# Side-chain swaps in a minibinder against the ribonuclease VapC

Target, the bacterial ribonuclease VapC: MKTVFVDTNIFLRYLTADDPIKYEKCRELFNRAVNGKVSLLTSEMVIAELIWTLQSFYKVAKDEVIEKITVVISTPNLIIPNSGIIAEALIIYSRKNIDYIDAYNSVFMKHHSTSNIYSYDSDFDTIGGIKRIEP

Starting binder, 89 residues: DPNLEFDLAAARRVPGGLRVVVAVTELDAPEPNEAAARREAIRRVARRFGVSRGDVDAELVLLARGDDPDGTRINFIYIYQIFVRLPPQ

Predicted structure:
């Protein structure tokens, strides 16, 4: 079975249904994945972009963004590397009023045994185990 | 259970009840114990929403390791989609 990469806009057409024709094509694609007819791959970068776009551009409420992302990652035959980092990041994102990418980066730092960050963004002051410093 | 952490990540009203996303983190375990995580998820959701455990349907949607890359600890993270049966209002 040949694996094909899925970019952010495919997920967006499906999750927002803002173009009915493209929505139906994307739904059929994901149905083929569910039925084992195709193997799909996406990246943690696409997941992060998808969350940001739904929240910031489409103004989807945070609880709904989390639910929609959970549907995506539960799709049979959709391969997403680093699911442990994603899972930890979703927990932090659900607990705190911070952007998902900041939650993801905090977990990424932990996995690289790093707790100090150069940043002007004071949101990192709210994340336990991280020390923010300025150049 | 002191080795299981619970997080309610999302909750939305839908026809017939609530659709809920929860995370259970199993701390410092040599292998996953999905049965224990599922029981904890159901117990906490039932208590949180004031329903019987029979009104809580949990589906495991992700199981992942959440340990440090350099660490000697292994944590497991379970994401559940849960339907809670509720009467209208």

The site on VapC was largely helical. One stretch, from target D63 to S74, mixed acidic side chains with the hydrophobic I66 and I73. Another presented target A87, E88, I91 and R95, and target H111 also lay within reach. The binder addressed this surface mainly with four β-strands.

All structures and effects described here came from computational prediction, and none was measured. Each mutant was built on the best design available at that point, termed the reference, and was compared with it. All swaps were in the binder, and residues of VapC are marked as the target's.

## Strands 1 and 3 against the target helices

The first mutant carried V61A on strand 3, where the valine had rested against target S74. The swap lowered the predicted affinity. The mutant could not be placed on the target with confidence, so its contacts were unknown. Alanine has less nonpolar surface than valine and favors strands less, and either property may have mattered in this background. The starting design remained the reference.

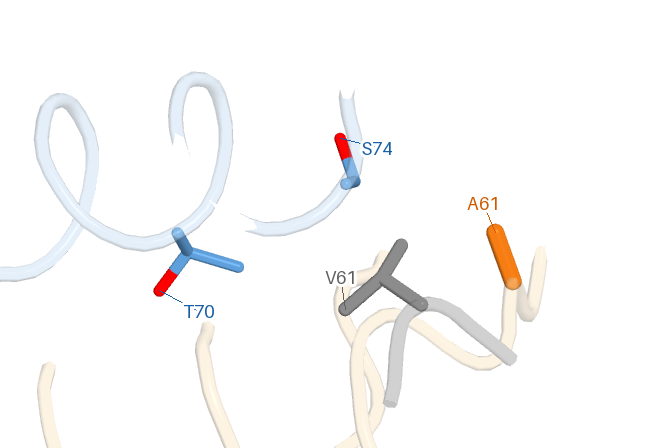
V61A laid onto the earlier design's pose, with the old side chain in gray, the new one in orange, and target T70 and S74 in blue. Dashes in these pictures mark polar contacts in a single prediction; some don't hold up in repeat predictions, and the text doesn't count them.

A10V enlarged a strand 1 alanine that sat against target D63 and I66. With this swap applied, modelled binding was greatly reduced, and the alanine was kept. No reliable bound arrangement emerged. The likely explanation was that the strand ran too close to the target helix to admit a side chain branched at the β-carbon.

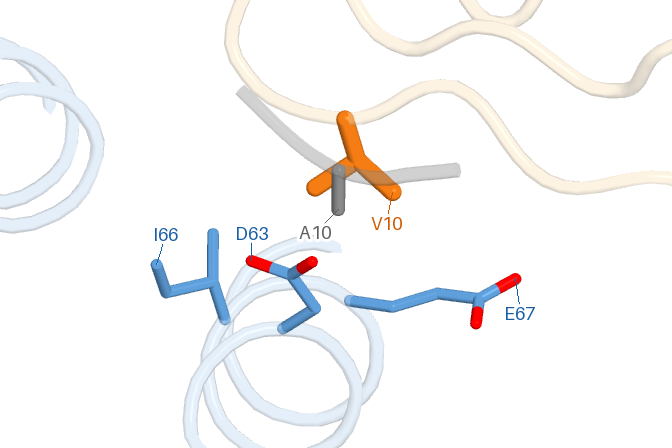
A10V, shown with target D63, I66 and E67.

G66V added a side chain to strand 3, where the glycine had only grazed target E88 and K110. Predicted affinity after the swap was improved, and the mutant became the reference. The valine lay against target G84 and E88, while binder P69 lost its contact with target H111. A glycine in a helix leaves an exposed patch of backbone, and the valine probably helped by covering this patch at target G84.

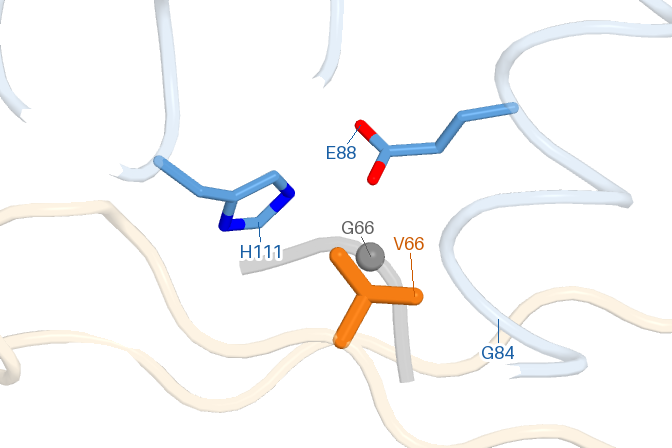
G66V, shown with target G84, E88 and H111.

D67E lengthened the next binder residue, an aspartate that made only marginal contact with target H111 in this reference. After the swap, the computed affinity was higher, and D67E was carried forward. The glutamate retained the negative charge and was just as loosely associated with target H111, so the contacts did not explain the gain.

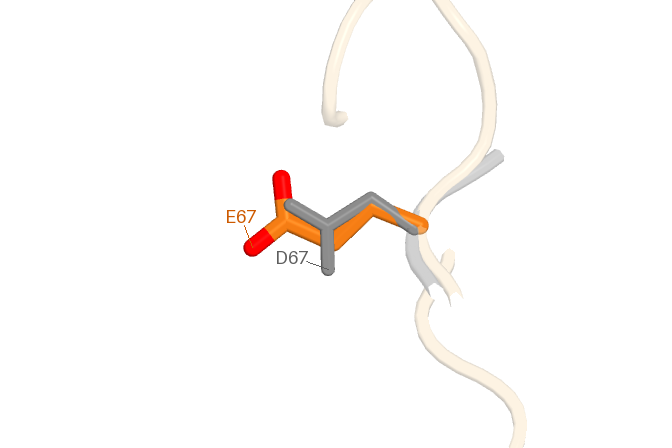
D67E in the binder, with no target residue near enough to be drawn.

## Packing along strands 1, 2 and 3

A23W placed the largest side chain on strand 2, at an alanine that had contacted target I91. The swap sharply lowered the predicted affinity and was not retained. The binder's position on the target became uncertain. Since a methyl group already reached target I91, there was probably no room for an indole ring without pushing the surfaces apart.

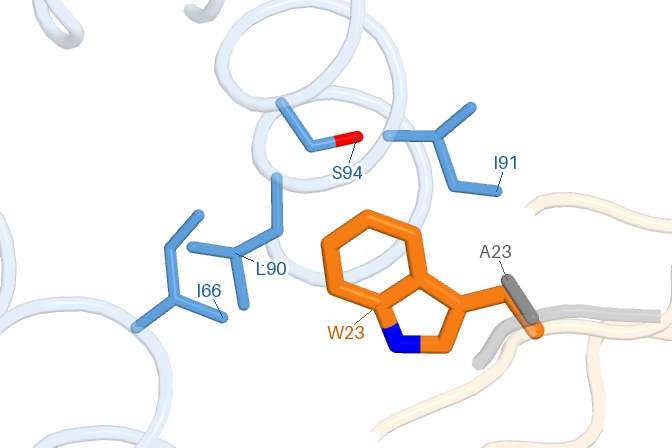
A23W, shown with target I66, L90, I91 and S94.

V61T exchanged the valine beside target S74 for a residue of similar shape bearing a hydroxyl. With threonine in place, binding was predicted to be reduced, and the reference stood. T61 formed hydrogen bonds with target S74, including through backbone. Binder L62 gained contact with target I73, while binder R19 lost its packing against target E67. The hydrogen bonds apparently did not make up for the altered packing, perhaps because a hydroxyl must shed water to form them.

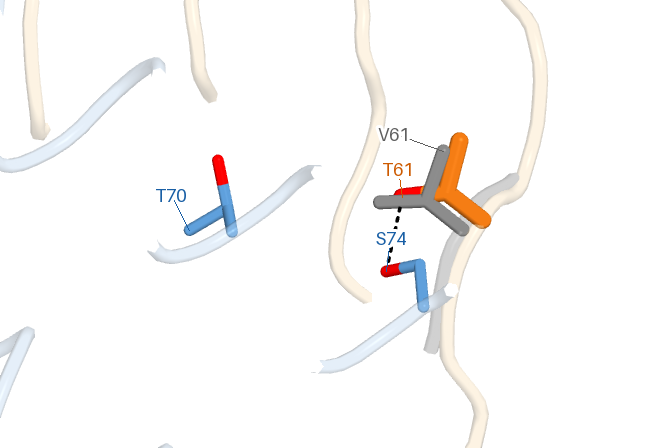
V61T, shown with target T70 and S74.

A9L extended a strand 1 alanine that lay at the limit of contact with target D63, I66 and S94. Computed affinity improved, and this mutant became the reference. The leucine reached target I91 and S94. It probably filled space that alanine had left empty, burying more of the hydrophobic surface around target I91.

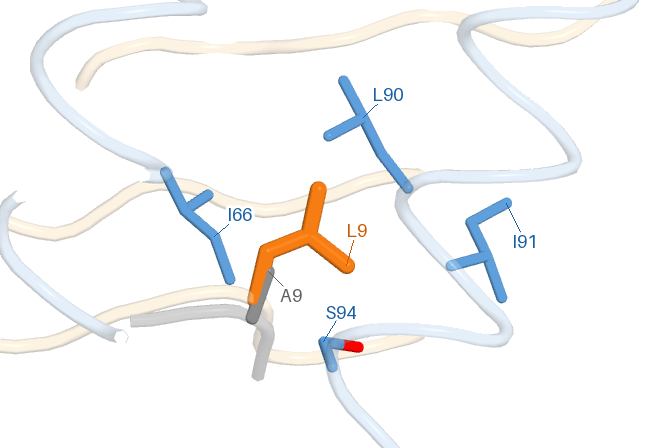
A9L, shown with target I66, L90, I91 and S94.

V21W replaced a strand 2 valine that lay against target E67 and T70. After the swap, the expected affinity was lower, so valine was kept. The tryptophan preserved those contacts and added target V71. Binder A10 and R12 gained packing against target E67, as did binder V66 against target H111. However, binder L9 lost target S94, and binder A10 lost target D63 and I66. The ring seemed to win its extra contact by shifting strand 1 out of a better fit.

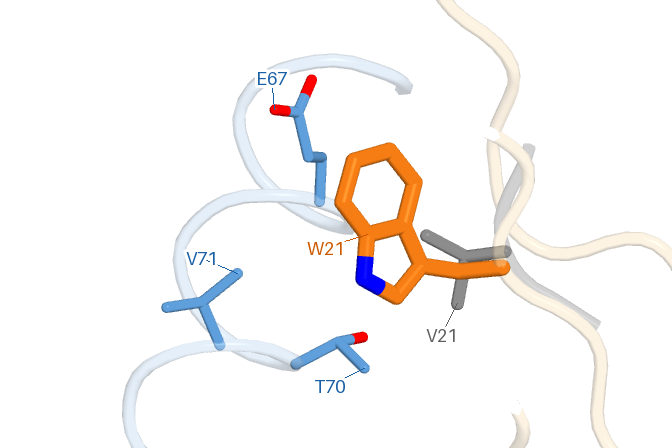
V21W, shown with target E67, T70 and V71.

## Strand 4 and positions on strands 1 and 3

The next mutant combined L62F, E67K and I77K. Binder L62 had only brushed target I73, S83 and A87, binder E67 had made a backbone hydrogen bond to target H111, and binder I77 on strand 4 had covered target A87, E88 and I91. Together the swaps greatly lowered the predicted affinity, and none was kept. F62 made closer contact with the leucine's neighbors, and binder P69 gained target K110. K67 lost the hydrogen bond, and K77 retained only target E88. Placing a charge over the nonpolar target A87 and I91 was a plausible cause, but the effects of the three swaps could not be separated.

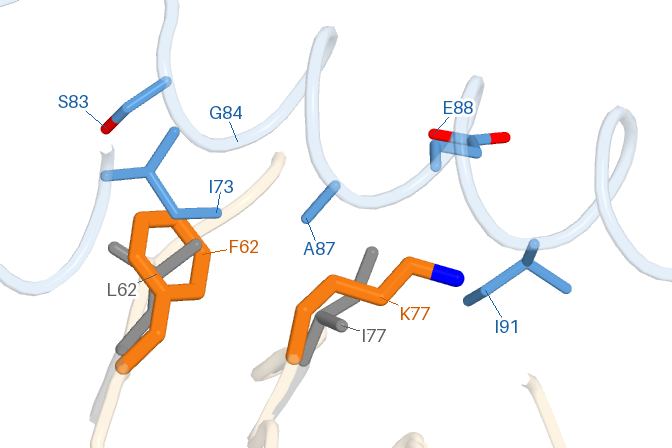
I77K and L62F, shown with target I73, S83, G84, A87, E88 and I91.

I79N introduced a polar amide on strand 4, where isoleucine had rested on target A87. With this swap applied, modelled binding was reduced, and the isoleucine stayed. The asparagine left target A87 and only skimmed target T70 and I73. The loss of a hydrophobic contact was the likely cost.

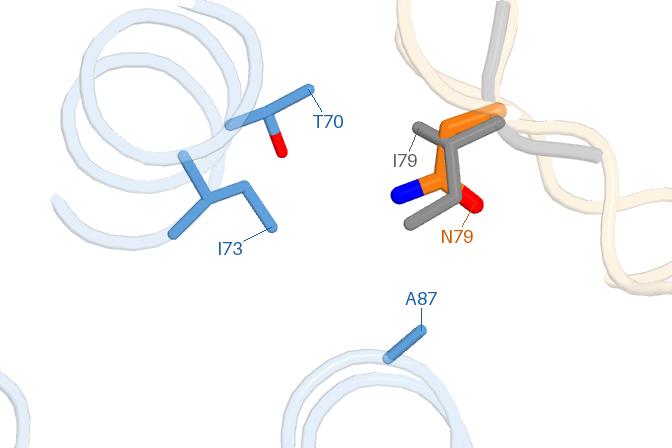
I79N, shown with target T70, I73 and A87.

D57S removed a negative charge from a strand 3 position that had no consistent contact with the target. Predicted affinity was essentially unchanged, and the swap was not adopted. The serine also stayed clear of the target, as might be expected for a position outside the interface.

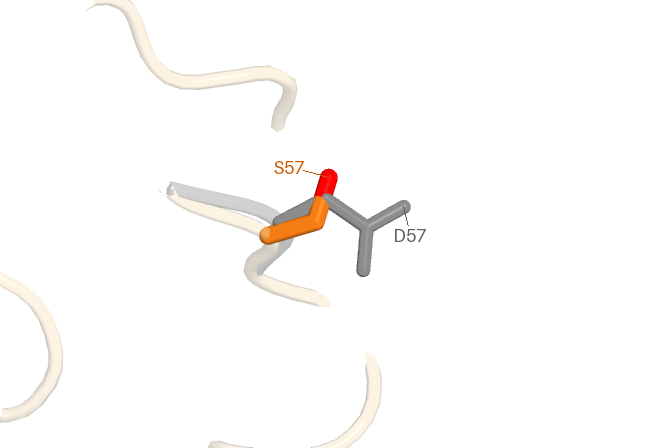
D57S, with no target residue near enough to be drawn.

A10S added a hydroxyl to the alanine facing target D63 and I66. Afterward, the computed affinity was about the same, and the reference was retained. Serine preserved both contacts, although binder A11 lost its backbone hydrogen bond to target D63. Taken with A10V, this suggested that size and branching mattered more than polarity at position 10.

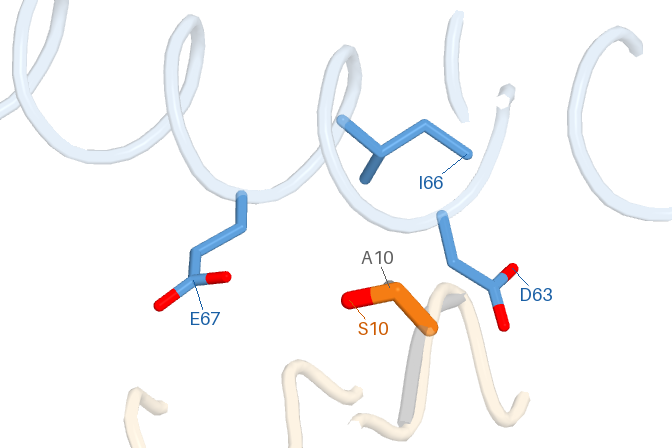
A10S, shown with target D63, I66 and E67.

I79L replaced the isoleucine over target A87 with its isomer. The swap left the predicted affinity roughly where it was and was not carried forward. Leucine touched target A87 only lightly, and binder L9 moved from target I91 to target I66. The contrast with asparagine implied that hydrophobic character counted for more here than exact shape.

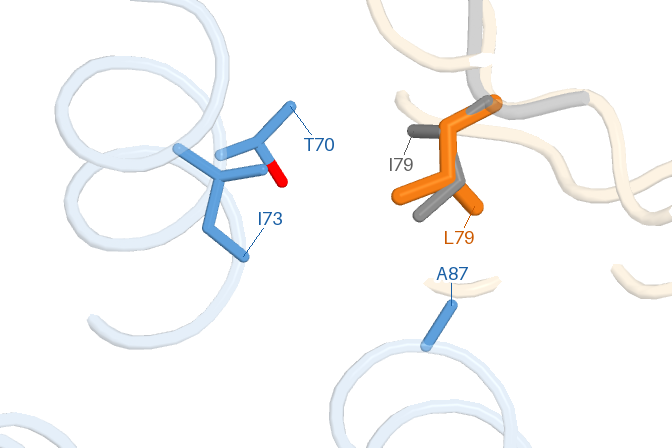
I79L, shown with target T70, I73 and A87.

## The outer surface and the residues near target E67 and T70

R44E, R53E and V61A were made together. Binder R44, in the helix, and R53, in a loop, had no lasting target contacts, whereas V61 lay against target T70 and S74. With all three applied, binding was predicted to be enhanced, and the mutant became the reference. Neither glutamate engaged the target, A61 made only glancing contact with target T70, I73 and S74, and binder V21 gained target I66. A more negative binder was not an obvious match for this partly acidic site, and the contacts gave no clear explanation. V61A alone had been unfavorable in the starting design, so either its effect depended on the background or the other swaps outweighed it.

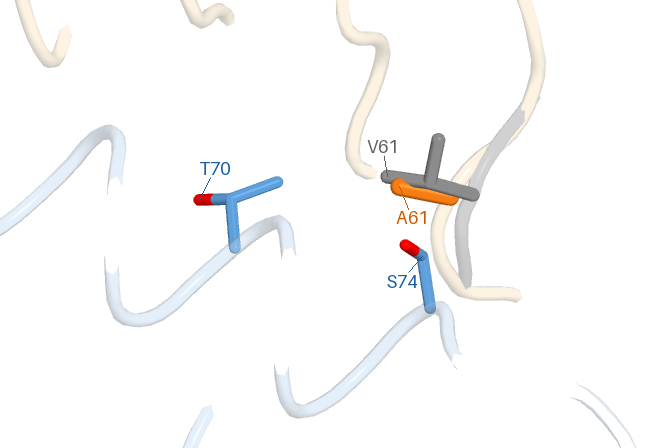
V61A in the triple mutant, shown with target T70 and S74.

R19P replaced a strand 2 arginine that lay along target E67 and formed a salt bridge with it. Expected affinity was greatly reduced, and the arginine was kept. No dependable model of the complex was obtained. Proline removes the charge and also lacks the backbone amide hydrogen used in strand pairing, so both the salt bridge and the sheet may have suffered.

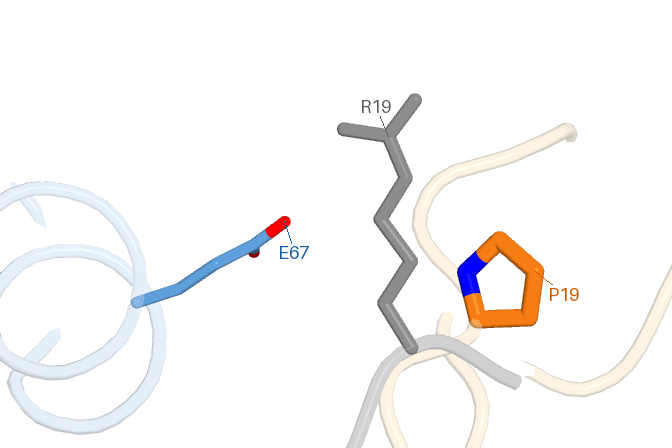
R19P laid onto the earlier design's pose, shown with target E67.

I79V shortened the isoleucine contacting target A87 by one carbon. After the swap, the modelled affinity was about the same, and the reference stood. Valine sat at the fringe of target T70 and A87, and binder I77 lost contact with target I91. As with leucine, an aliphatic side chain appeared sufficient even when its fit was looser.

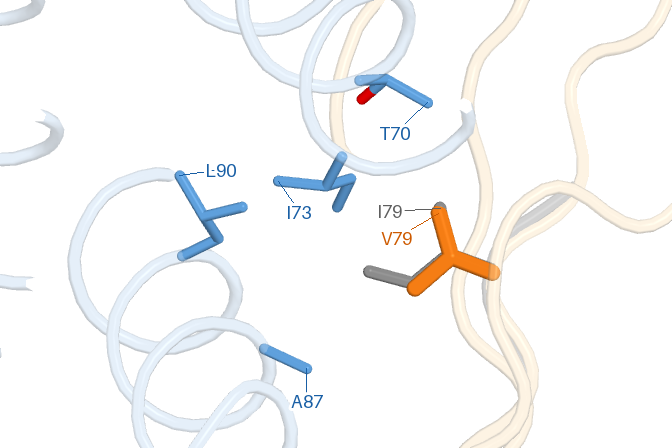
I79V, shown with target T70, I73, A87 and L90.

Another mutant combined R12H, R19K and A61N. Both arginines had formed salt bridges with target E67, with R12 also lying against target D63 and E64, while A61 had only skirted target T70, I73 and S74. The combination lowered the predicted affinity and was not retained. H12 made a hydrogen bond to target E67, K19 kept the salt bridge without the packing, and N61 contacted target S74. Binder I79 gained target T70, but binder V21, L62 and Q81 lost target I66, S83 and T70, respectively. Poorer coverage of the acidic patch may have contributed, although no swap was tested alone.

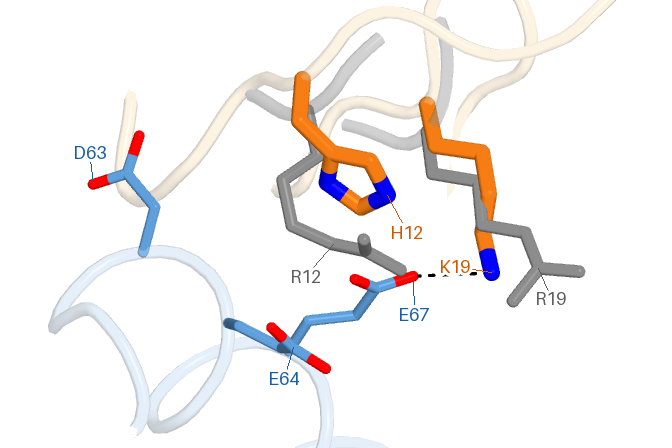
R12H and R19K, shown with target D63, E64 and E67.

## The interface as a whole

The best design carried A9L, R44E, R53E, V61A, G66V and D67E. Its predicted binding was far better than that of the starting design, and its interface was modelled with confidence.

Final binder: DPNLEFDLLAARRVPGGLRVVVAVTELDAPEPNEAAARREAIREVARRFGVSEGDVDAELALLARVEDPDGTRINFIYIYQIFVRLPPQ

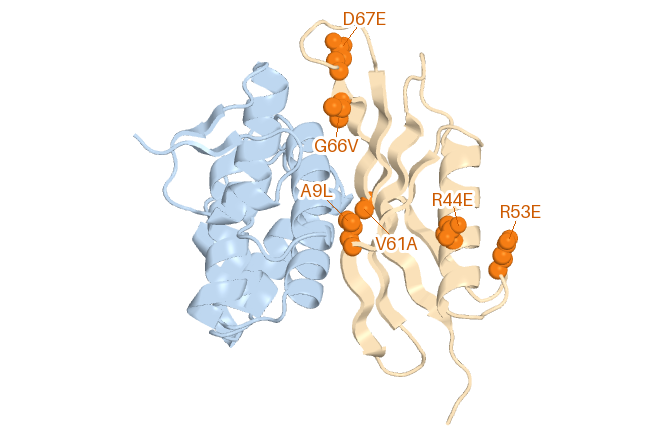
The whole final complex, with the target in pale blue, the binder in pale orange, and side chains that differ from the start as orange spheres.

The predictions favored a binder that met the acidic part of the site with positive charge and the nonpolar part with aliphatic side chains. Arginines at binder positions 12 and 19 paired with target E67, and binder D7 formed a salt bridge with target R95. Binder L9, A23 and I77 gathered around target I91, and binder V66 covered target G84 and E88. Position 79 accepted isoleucine, leucine or valine. Backbone hydrogen bonds joined binder A11 to target D63 and binder E67 to target H111, with glutamate favored over aspartate at binder position 67 for reasons that remained unclear.

Added bulk was favored at positions 9 and 66, where the original residue scarcely reached the target. Where contact already existed, the predictions preferred alanine or serine at position 10, alanine at 23 and valine at 21, while position 61 gave no simple rule. They argued against β-branching at 10, tryptophan at 21 or 23, proline at 19, a polar amide at 79 and, less certainly, a charge at 77.